How does a nanobody get a grip on a surface where oily side chains lie among small polar groups, acids and exposed backbone? It has to cover the greasy parts without burying a polar group that finds no partner. That was the problem posed by this site on a bacterial FAS1 domain-containing protein.

Here is the target: MRKLLAPLAIVGLLVSCGGDDSDVTPSTEAASTEETTTEAPAEEATDIVAIASGNEDFSTLVAAVAAAGLVETLQGEGPFTVFAPTNEAFAALPAGLVDKLLLPENKDLLVKILTYHVVSGTVLAADVTAGDVPTVEGQNITITTDMGVKVNGATVTATDIIASNGVIHVIDAVILPPDVDPSAL

And here is the starting nanobody: QVQLVESGGGSAQPGGSLRLSCAVSGSTSKPDFMGWFRQAPGKQRELVARIHVGFGLPNYADSVKGRFTISRDNGWNTVYLQSNSLKPEDSAVYYCNVMYRPPGSFDTYDYWGQGTQVTVSS

Computed backbone of the complex, before any changes:
């Protein structure tokens, strides 16, 4: 269970007034305490849903995840790679489409669209390669890297937002499974 | 090593049903997907249905949607394909598949069964 092992690794490791074990300040290059007392690196302490919820640019995505009933699933062990559209990306969809997708009768379609943005595993930007990649939804996304990283033509605008259970890459458009026709809603 | 054994193939009349089963052995880790592909003579192998093991979500090819149902027993040792309302174009060799993803990569690797023939005739 790897969640939340980043509560402050505490600076309290420092100080000592010169007791037995603490100090050994007189020993100087000792040690490398840095190896044993390495503070938590800039490692994420929270899961993908918590990170998205703390960022206003993902408020539509978070509402959609909640309406789809995917919160607990995306807080699970993962690991996941999530291509997260911003609110602006959602606003570029046809007017009213997001409101329709959030209706209870469209929950299965919403789940389908959201899980098309999720890939199993943690894949950092440095490890991304061009090609077709199966999503959790089951159909492939196409990644290209020759003019910046794109996913089905959507541009990846920020990468490597690290979570405790995966990684988020930000995209500038909502990607739709190839068998979803937004005009049919 | 991972081994997949299909069963349940055979002949059916149009409108009939068959239930395919696949036993998966030798796996010590959870696959990413489990499912079924098929290959008709002269055609490329195509996805029929698969289920994402972690999310439990099925995905179906358009040609079988509403007629076929994929399911599994608890865990990832058996996957089934209930094939209803069979049509002659469903005739093919059906292959069980499990797919794994190595850590840190979008690459995948697959294990395949030997295949089981499904023949639908009138």
């Amino acid at each position: 269970m790897r969640k939340l092992l980043a509560p402050l690794a505490i600076v309290g490791l420092l100080v000592s007034c010169g007791g037995d074990d603490s100090d050994v300040t007189p020993s100087t290059e000792a040690a490398s305490t840095e190896e044993t007392t390495t503070e938590a690196p800039a490692e994420e302490a929270t899961d993908i849903v918590a990170i998205a919820s703390g960022n206003e640019d993902f408020s539509t995505l978070v509402a959609a995840v909640a309406a789809a009933g995917l919160v607990e699933t995306l807080q699970g062990e993962g690991p996941f790679t999530v291509f997260a559209p911003t609110n602006e990306a959602f606003a570029a969809l046809p007017a009213g489409l997001v409101d329709k997708l959030l209706l209870p009768e469209n929950k299965d379609l919403l789940v389908k669209i959201l899980t098309y943005h999720v890939v199993s595993g943690t894949v950092l930007a440095a490890d991304v390669t061009a090609g077709d990649v199966p999503t959790v939804e089951g159909q492939n996304i196409t990644i290209t890297t020759d003019m910046g990283v794109k996913v089905n033509g959507a541009t990846v605008t920020a990468t490597d937002i690290i979570a405790s259970n995966g990684v988020i890459h930000v995209i500038d458009a909502v990607i739709l499974p190839p068998d979803v026709d937004p005009s049919a809603l | 090593q991972v081994q997949l054994v299909e069963s349940g193939g055979g002949s059916a009349q149009p409108g009939g049903s068959l239930r395919l089963s696949c036993a998966v052995s030798g796996s010590t880790s959870k696959p990413d997907f489990m499912g079924w592909f098929r290959q008709a003579p002269g055609k490329q192998r195509e996805l029929v249905a698969r289920i994402h093991v972690g999310f439990g979500l099925p995905n179906y090819a358009d040609s079988v949607k509403g007629r076929f149902t994929i399911s599994r027993d608890n865990g990832w040792n058996t996957v089934y394909l209930q094939s209803n309302s069979l049509k002659p174009e469903d005739s093919a060799v059906y292959y069980c598949n499990v797919m794994y993803r190595p850590p840190g990569s979008f690459d995948t690797y697959d294990y395949w069964g030997q295949g089981t023939q499904v023949t639908v005739s009138s």

Both chains are numbered sequentially, without an antibody numbering scheme. Every structure and binding effect comes from a model's predictions, and experiments might tell a different story. Swaps were always made in the nanobody, on the best design so far, which I'll call the parent sequence.

We began with F33I and L57I. Phe33, in CDR1, had rested on the target's Val136 and Gly138, and Leu57, in CDR2, on its Val111 and Thr115. The variant was predicted to bind far more weakly, and no reliable pose emerged. Both replacements were hydrophobic, so shape may have mattered, though either swap could have been responsible.

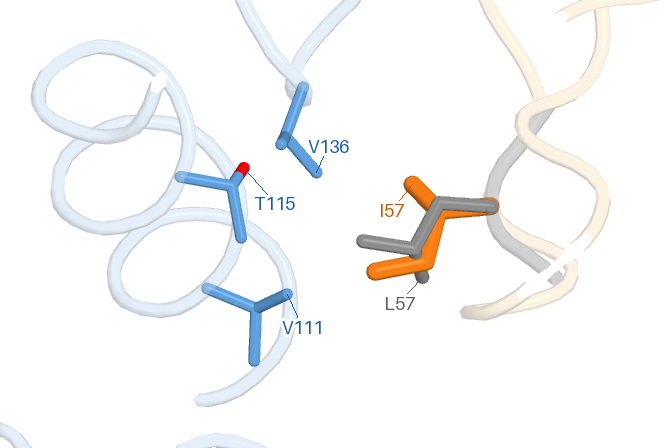
L57I on the parent's pose near target Val111, Thr115 and Val136, with the old side chain gray, the new one orange and target residues blue. These views use one predicted model apiece and draw its polar contacts as dashes; a bond that most other predictions lack is treated as absent in the text.

Next came G54D and R101S. Gly54, in CDR2, had no lasting contact, while Arg101, in CDR3, hydrogen-bonded to the target backbone at Ser120 and Pro134. This pair was predicted to bind more tightly and became the parent sequence. Asp54 lay against the target's Phe80, and Ser101 only grazed its Ser120 and Gly121. The nanobody's Gly104 gained a backbone hydrogen bond to target Thr122, while Asp32 traded its hydrogen bond to target Ser120 for packing. Contacts from Phe33 to target Gly138 and from Lys65 to target Asp179, a salt bridge, disappeared. The gains apparently outweighed the losses.

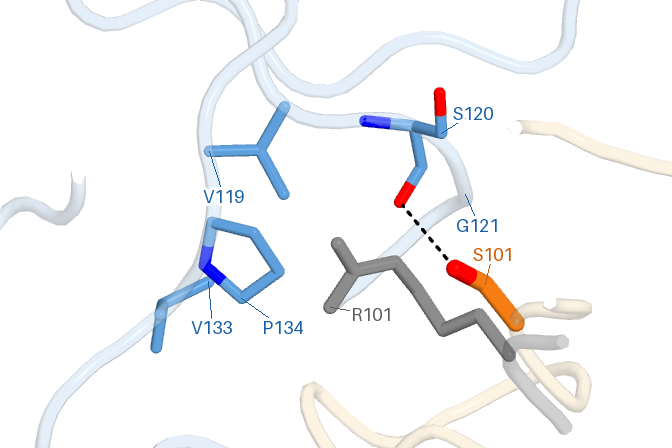
R101S beside target Ser120, Gly121 and Pro134.

D32K and L57S then replaced the CDR1 aspartate on the target's Ser120 and the leucine on its Val111 and Thr115. The model predicted much weaker binding and could not place the variant with confidence. Reversing a charge could have hurt, as could shrinking a hydrophobic contact to a hydroxyl.

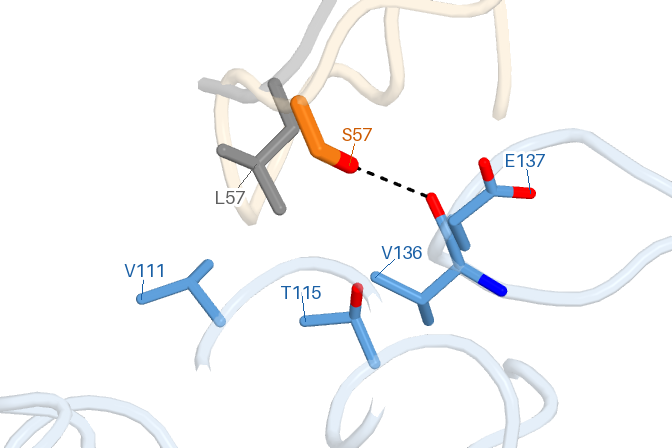
L57S near target Val111, Thr115, Val136 and Glu137.

G104S added a side chain to the CDR3 glycine whose backbone bonded to target Thr122. Predicted binding was about the same, and the parent sequence stayed. Ser104 merely brushed the target's Thr122, Val123 and Asp127, suggesting that the backbone bond was not essential.

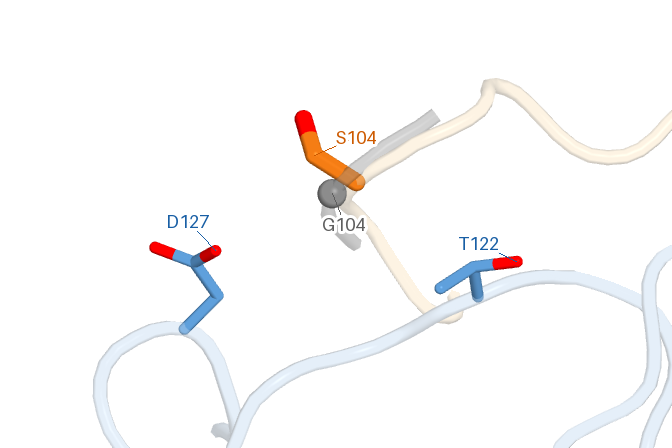
G104S beside target Thr122 and Asp127.

What about D54G alone, removing the side chain that lay on target Phe80? This variant was predicted to bind more weakly. Gly54 made only a glancing contact with target Thr73. A side chain here evidently helped, probably by covering part of the aromatic ring.

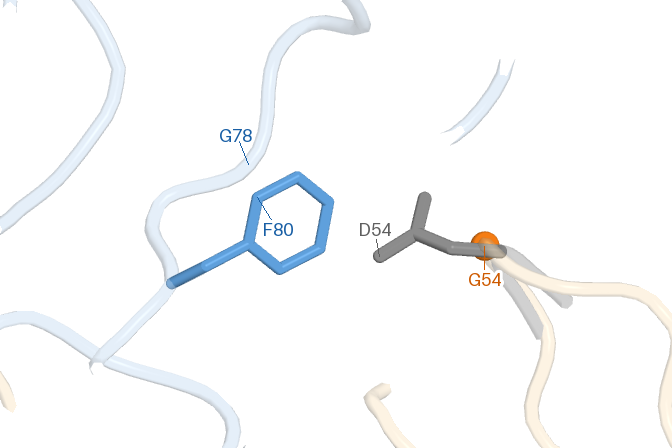
D54G near target Gly78 and Phe80.

D32N and D54A neutralized the aspartates resting on the target's Ser120 and Phe80. The pair was predicted to bind about as tightly as the parent sequence and was not carried forward. Asn32 and Ala54 kept those same partners. Unless the effects canceled, neither charge was needed, and a methyl group was enough to meet Phe80.

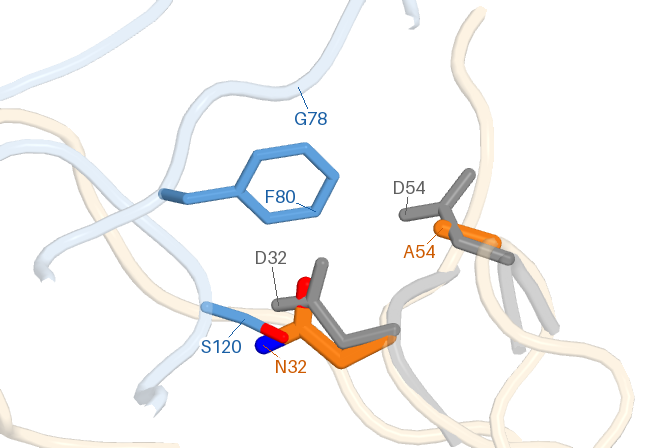
D54A and D32N with target Gly78, Phe80 and Ser120.

P58K changed a CDR2 proline that had no regular partner on the target. The variant was predicted to bind more tightly and took over as the parent sequence. Lys58 found no partner either, but its neighbor Leu57 now also reached target Val136, while Asn59 stopped packing on target Gly138. Perhaps removing the proline let the loop settle differently; direct contacts don't explain the gain.

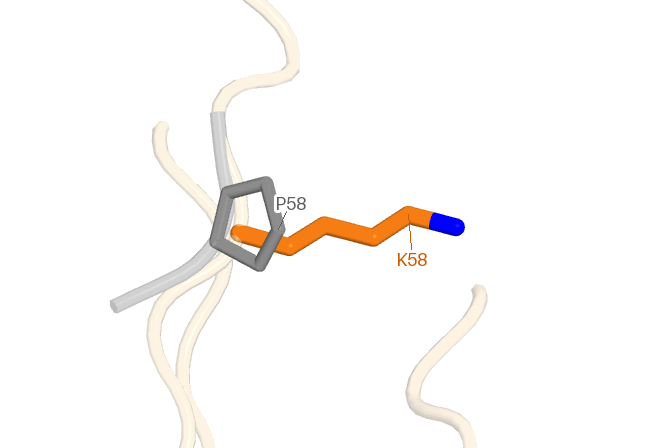
P58K, with no target residue close enough to be drawn.

S105I and F106E came together in CDR3. Ser105 had skimmed the target's Thr122 and Val123, whereas Phe106 nestled among its Thr81, Phe83, Val119, Val123, Val128, Val133 and Ile143. Binding was predicted to be far weaker. Glu106 held no stable contact, Ile105 just grazed target Asp127, and Gly104 lost its backbone bond. A carboxylate is costly to bury in such an oily pocket, making F106E the likelier cause.

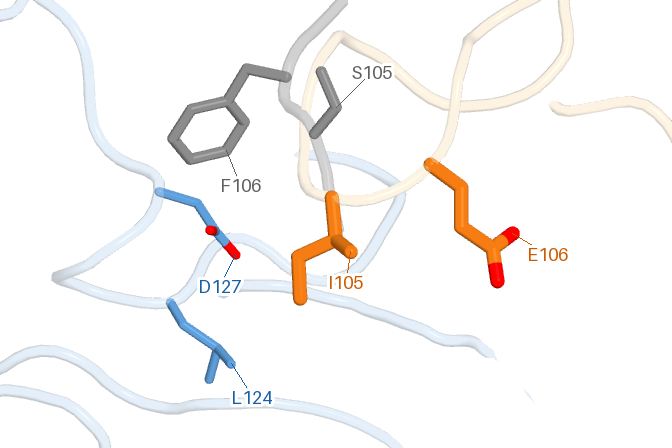
F106E and S105I, with the old binder laid onto the new pose, near target Leu124 and Asp127.

K30P replaced a CDR1 lysine that hydrogen-bonded to the backbone of target Gly78. This one was predicted to bind more weakly, and Pro30 made no lasting contact. Proline has no hydrogen to donate, and it may also have constrained the loop.

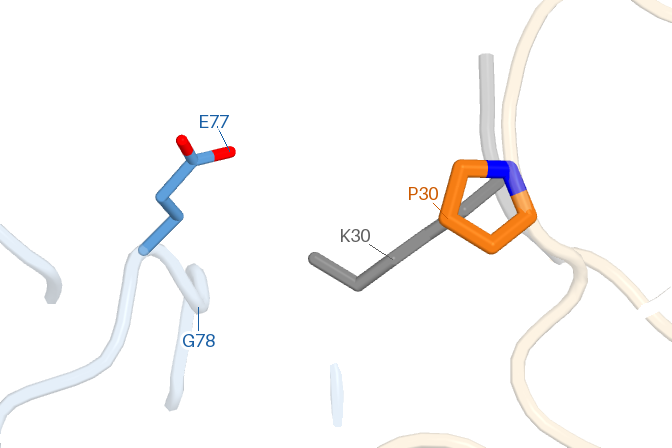
K30P near target Glu77 and Gly78.

With F33N and D54I, the ring on target Val136 became a small amide, and the aspartate on target Phe80 became a branched hydrocarbon. The variant was predicted to bind much more weakly, with no dependable pose. Lost packing at 33 and crowding at 54 were both plausible causes.

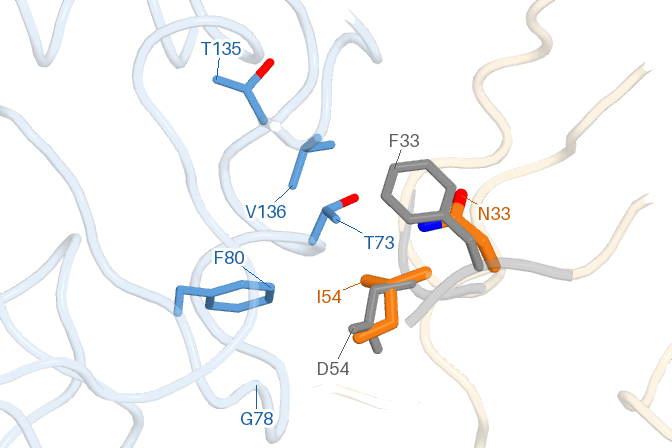
D54I and F33N with target Gly78, Phe80, Thr135 and Val136.

F55H altered a CDR2 ring surrounded by the target's Leu70, Thr73, Leu74, Phe80, Thr115, Val118 and Val136. On its own, this swap was predicted to weaken binding greatly, and the pose became uncertain. Histidine is aromatic too, but its smaller, polar ring probably suited this hydrophobic pocket poorly.

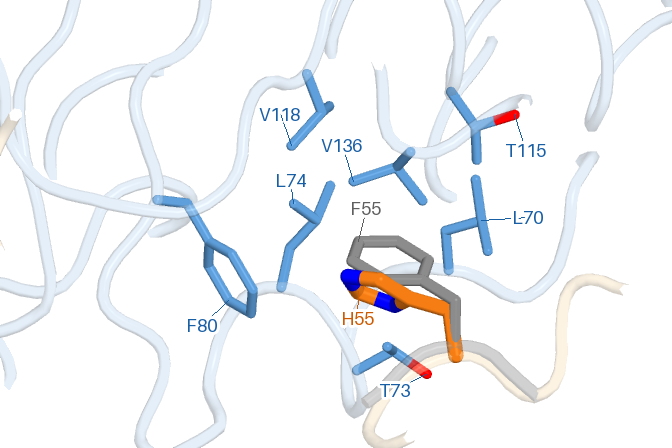
F55H on the parent's pose among target Leu70, Leu74, Phe80, Val118 and Val136.

Then D32N was paired with L57V. Asp32 had packed on target Ser120, and Leu57 on target Val111, Thr115 and Val136. This variant was predicted to bind more tightly, giving us a new parent sequence. Asn32 stayed on Ser120, while Val57 lay against target Glu137 instead. Since D32N had appeared in a neutral pair, the shorter valine may have made the difference, but it was never tested alone.

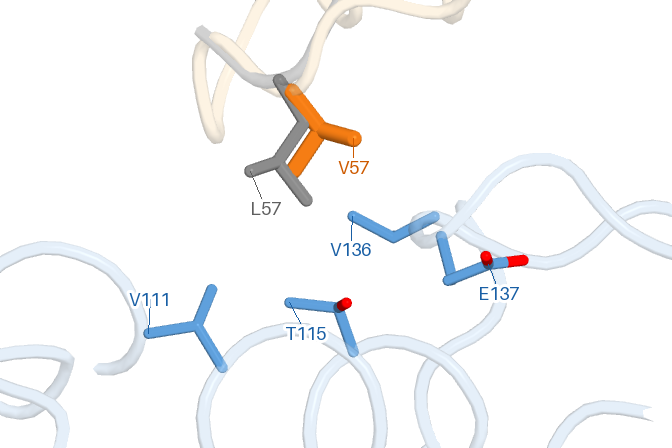
L57V near target Val111, Thr115, Val136 and Glu137.

D54Y and T108S changed the aspartate on target Phe80 and a CDR3 threonine on target Pro134. The prediction was for much weaker binding, without a trustworthy pose. Tyrosine may have been too bulky, or threonine's methyl group may have been missed.

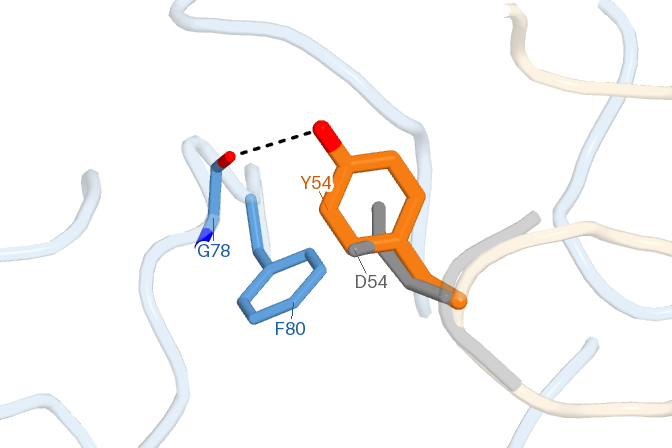
D54Y near target Gly78 and Phe80.

D54G and V57L restored starting residues at the positions touching target Phe80 and Glu137. The variant was predicted to bind far more weakly, and its placement was unresolved. That agreed in direction with D54G alone. Yet the starting nanobody had docked with both residues, so the surrounding sequence presumably mattered too.

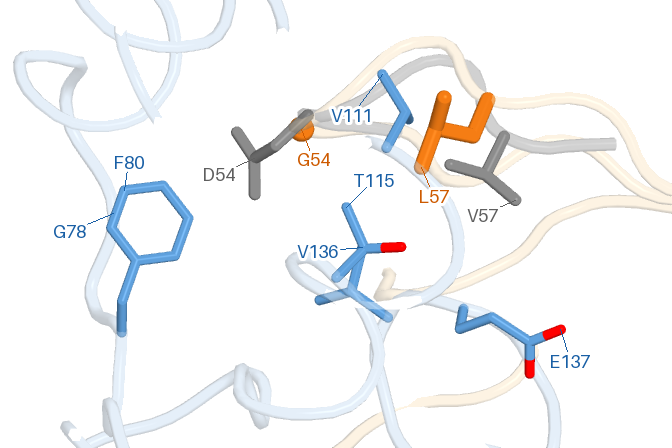
V57L and D54G with target Phe80, Val111, Thr115 and Glu137.

R50I and F106R replaced a CDR2 arginine bonded to the backbone of target Gly138 and the ring in the pocket around target Phe83. Predicted binding was far weaker. The nanobody shifted: Ile50 had no stable partner, Arg106 hydrogen-bonded to target Thr129, and Lys30 lost its bond to target Gly78. As with glutamate, a charged residue at 106 seemed unable to fill the pocket, though R50I may have shared the blame.

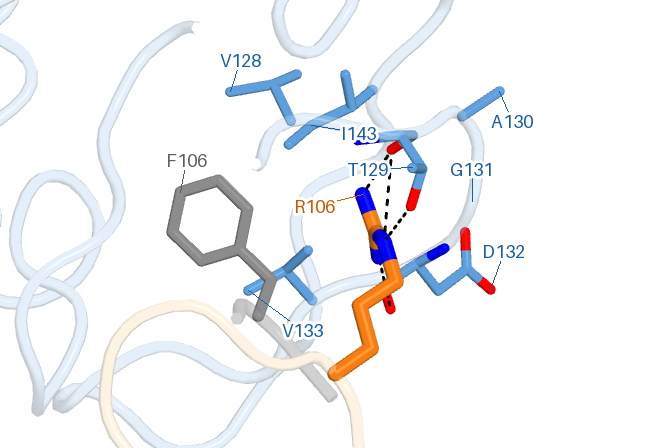
F106R near target Val128, Thr129, Val133 and Ile143.

F55W and M99N enlarged the ring in the pocket around target Leu70 and replaced a CDR3 methionine lying on target Pro134. This pair was predicted to bind much more weakly. Trp55 touched the same residues as phenylalanine had, while Asn99 lost hold of Pro134. That lost packing may explain the result, although touching the same neighbors doesn't prove that tryptophan fitted well.

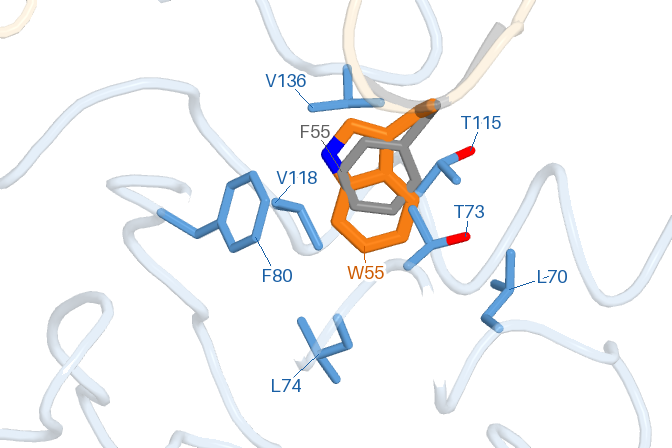
F55W among target Leu70, Leu74, Phe80, Val118 and Val136.

D54L and F55T changed the aspartate on target Phe80 and the pocket-filling ring next door. The variant was predicted to bind far more weakly and yielded no convincing pose. Threonine probably left much of the pocket empty, and leucine's part could not be separated out.

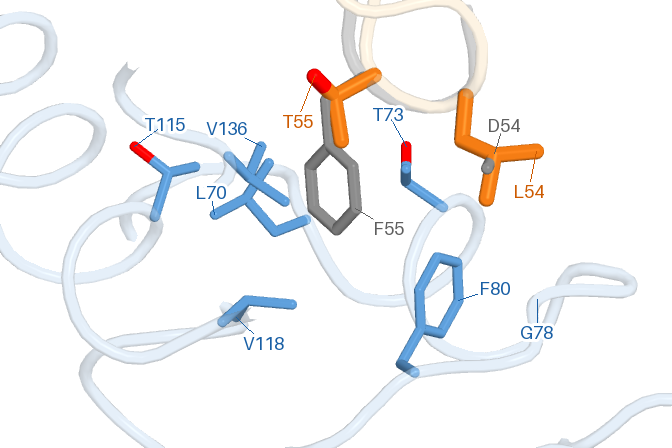
F55T and D54L on the parent's pose near target Leu70, Phe80, Val118 and Val136.

The best design therefore carried D32N, G54D, L57V, P58K and R101S. It had a confidently modelled interface and was predicted to bind far more tightly than the starting nanobody.

Its sequence was: QVQLVESGGGSAQPGGSLRLSCAVSGSTSKPNFMGWFRQAPGKQRELVARIHVDFGVKNYADSVKGRFTISRDNGWNTVYLQSNSLKPEDSAVYYCNVMYSPPGSFDTYDYWGQGTQVTVSS

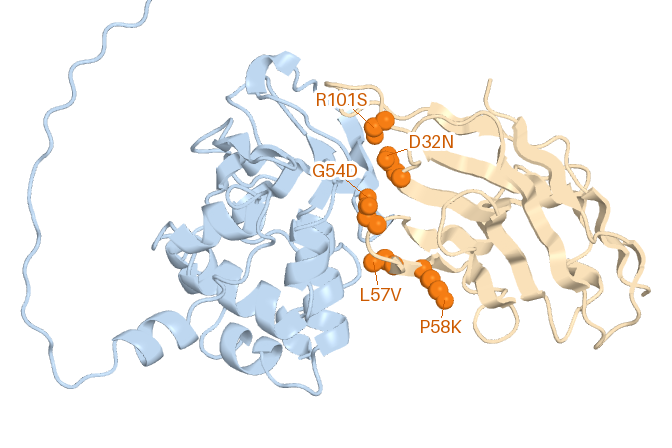
The final complex, with the target pale blue, the binder pale orange and side chains that differ from the start as orange spheres.

So what did this target want? The predictions favored a phenylalanine in each of two hydrophobic pockets: nanobody Phe55 among target Leu70, Leu74, Phe80 and Val118, and nanobody Phe106 among target Phe83, Val119, Val128 and Ile143. Around them, the best design kept nonpolar packing from Phe33 on target Val136, and from Met99 and Thr108 on target Pro134. Its Lys30, Arg50 and Asn59 hydrogen-bonded to the target backbone, and its His52 to target Ser120, although only Lys30 among these was tested alone.

The predictions also favored a small side chain such as aspartate or alanine at nanobody position 54, lysine over proline at 58, and, more tentatively, valine at 57. They argued against polar or charged residues in either pocket, glycine at 54 and proline at 30. Bulky residues at 54 looked risky too, though they only ever appeared alongside another swap.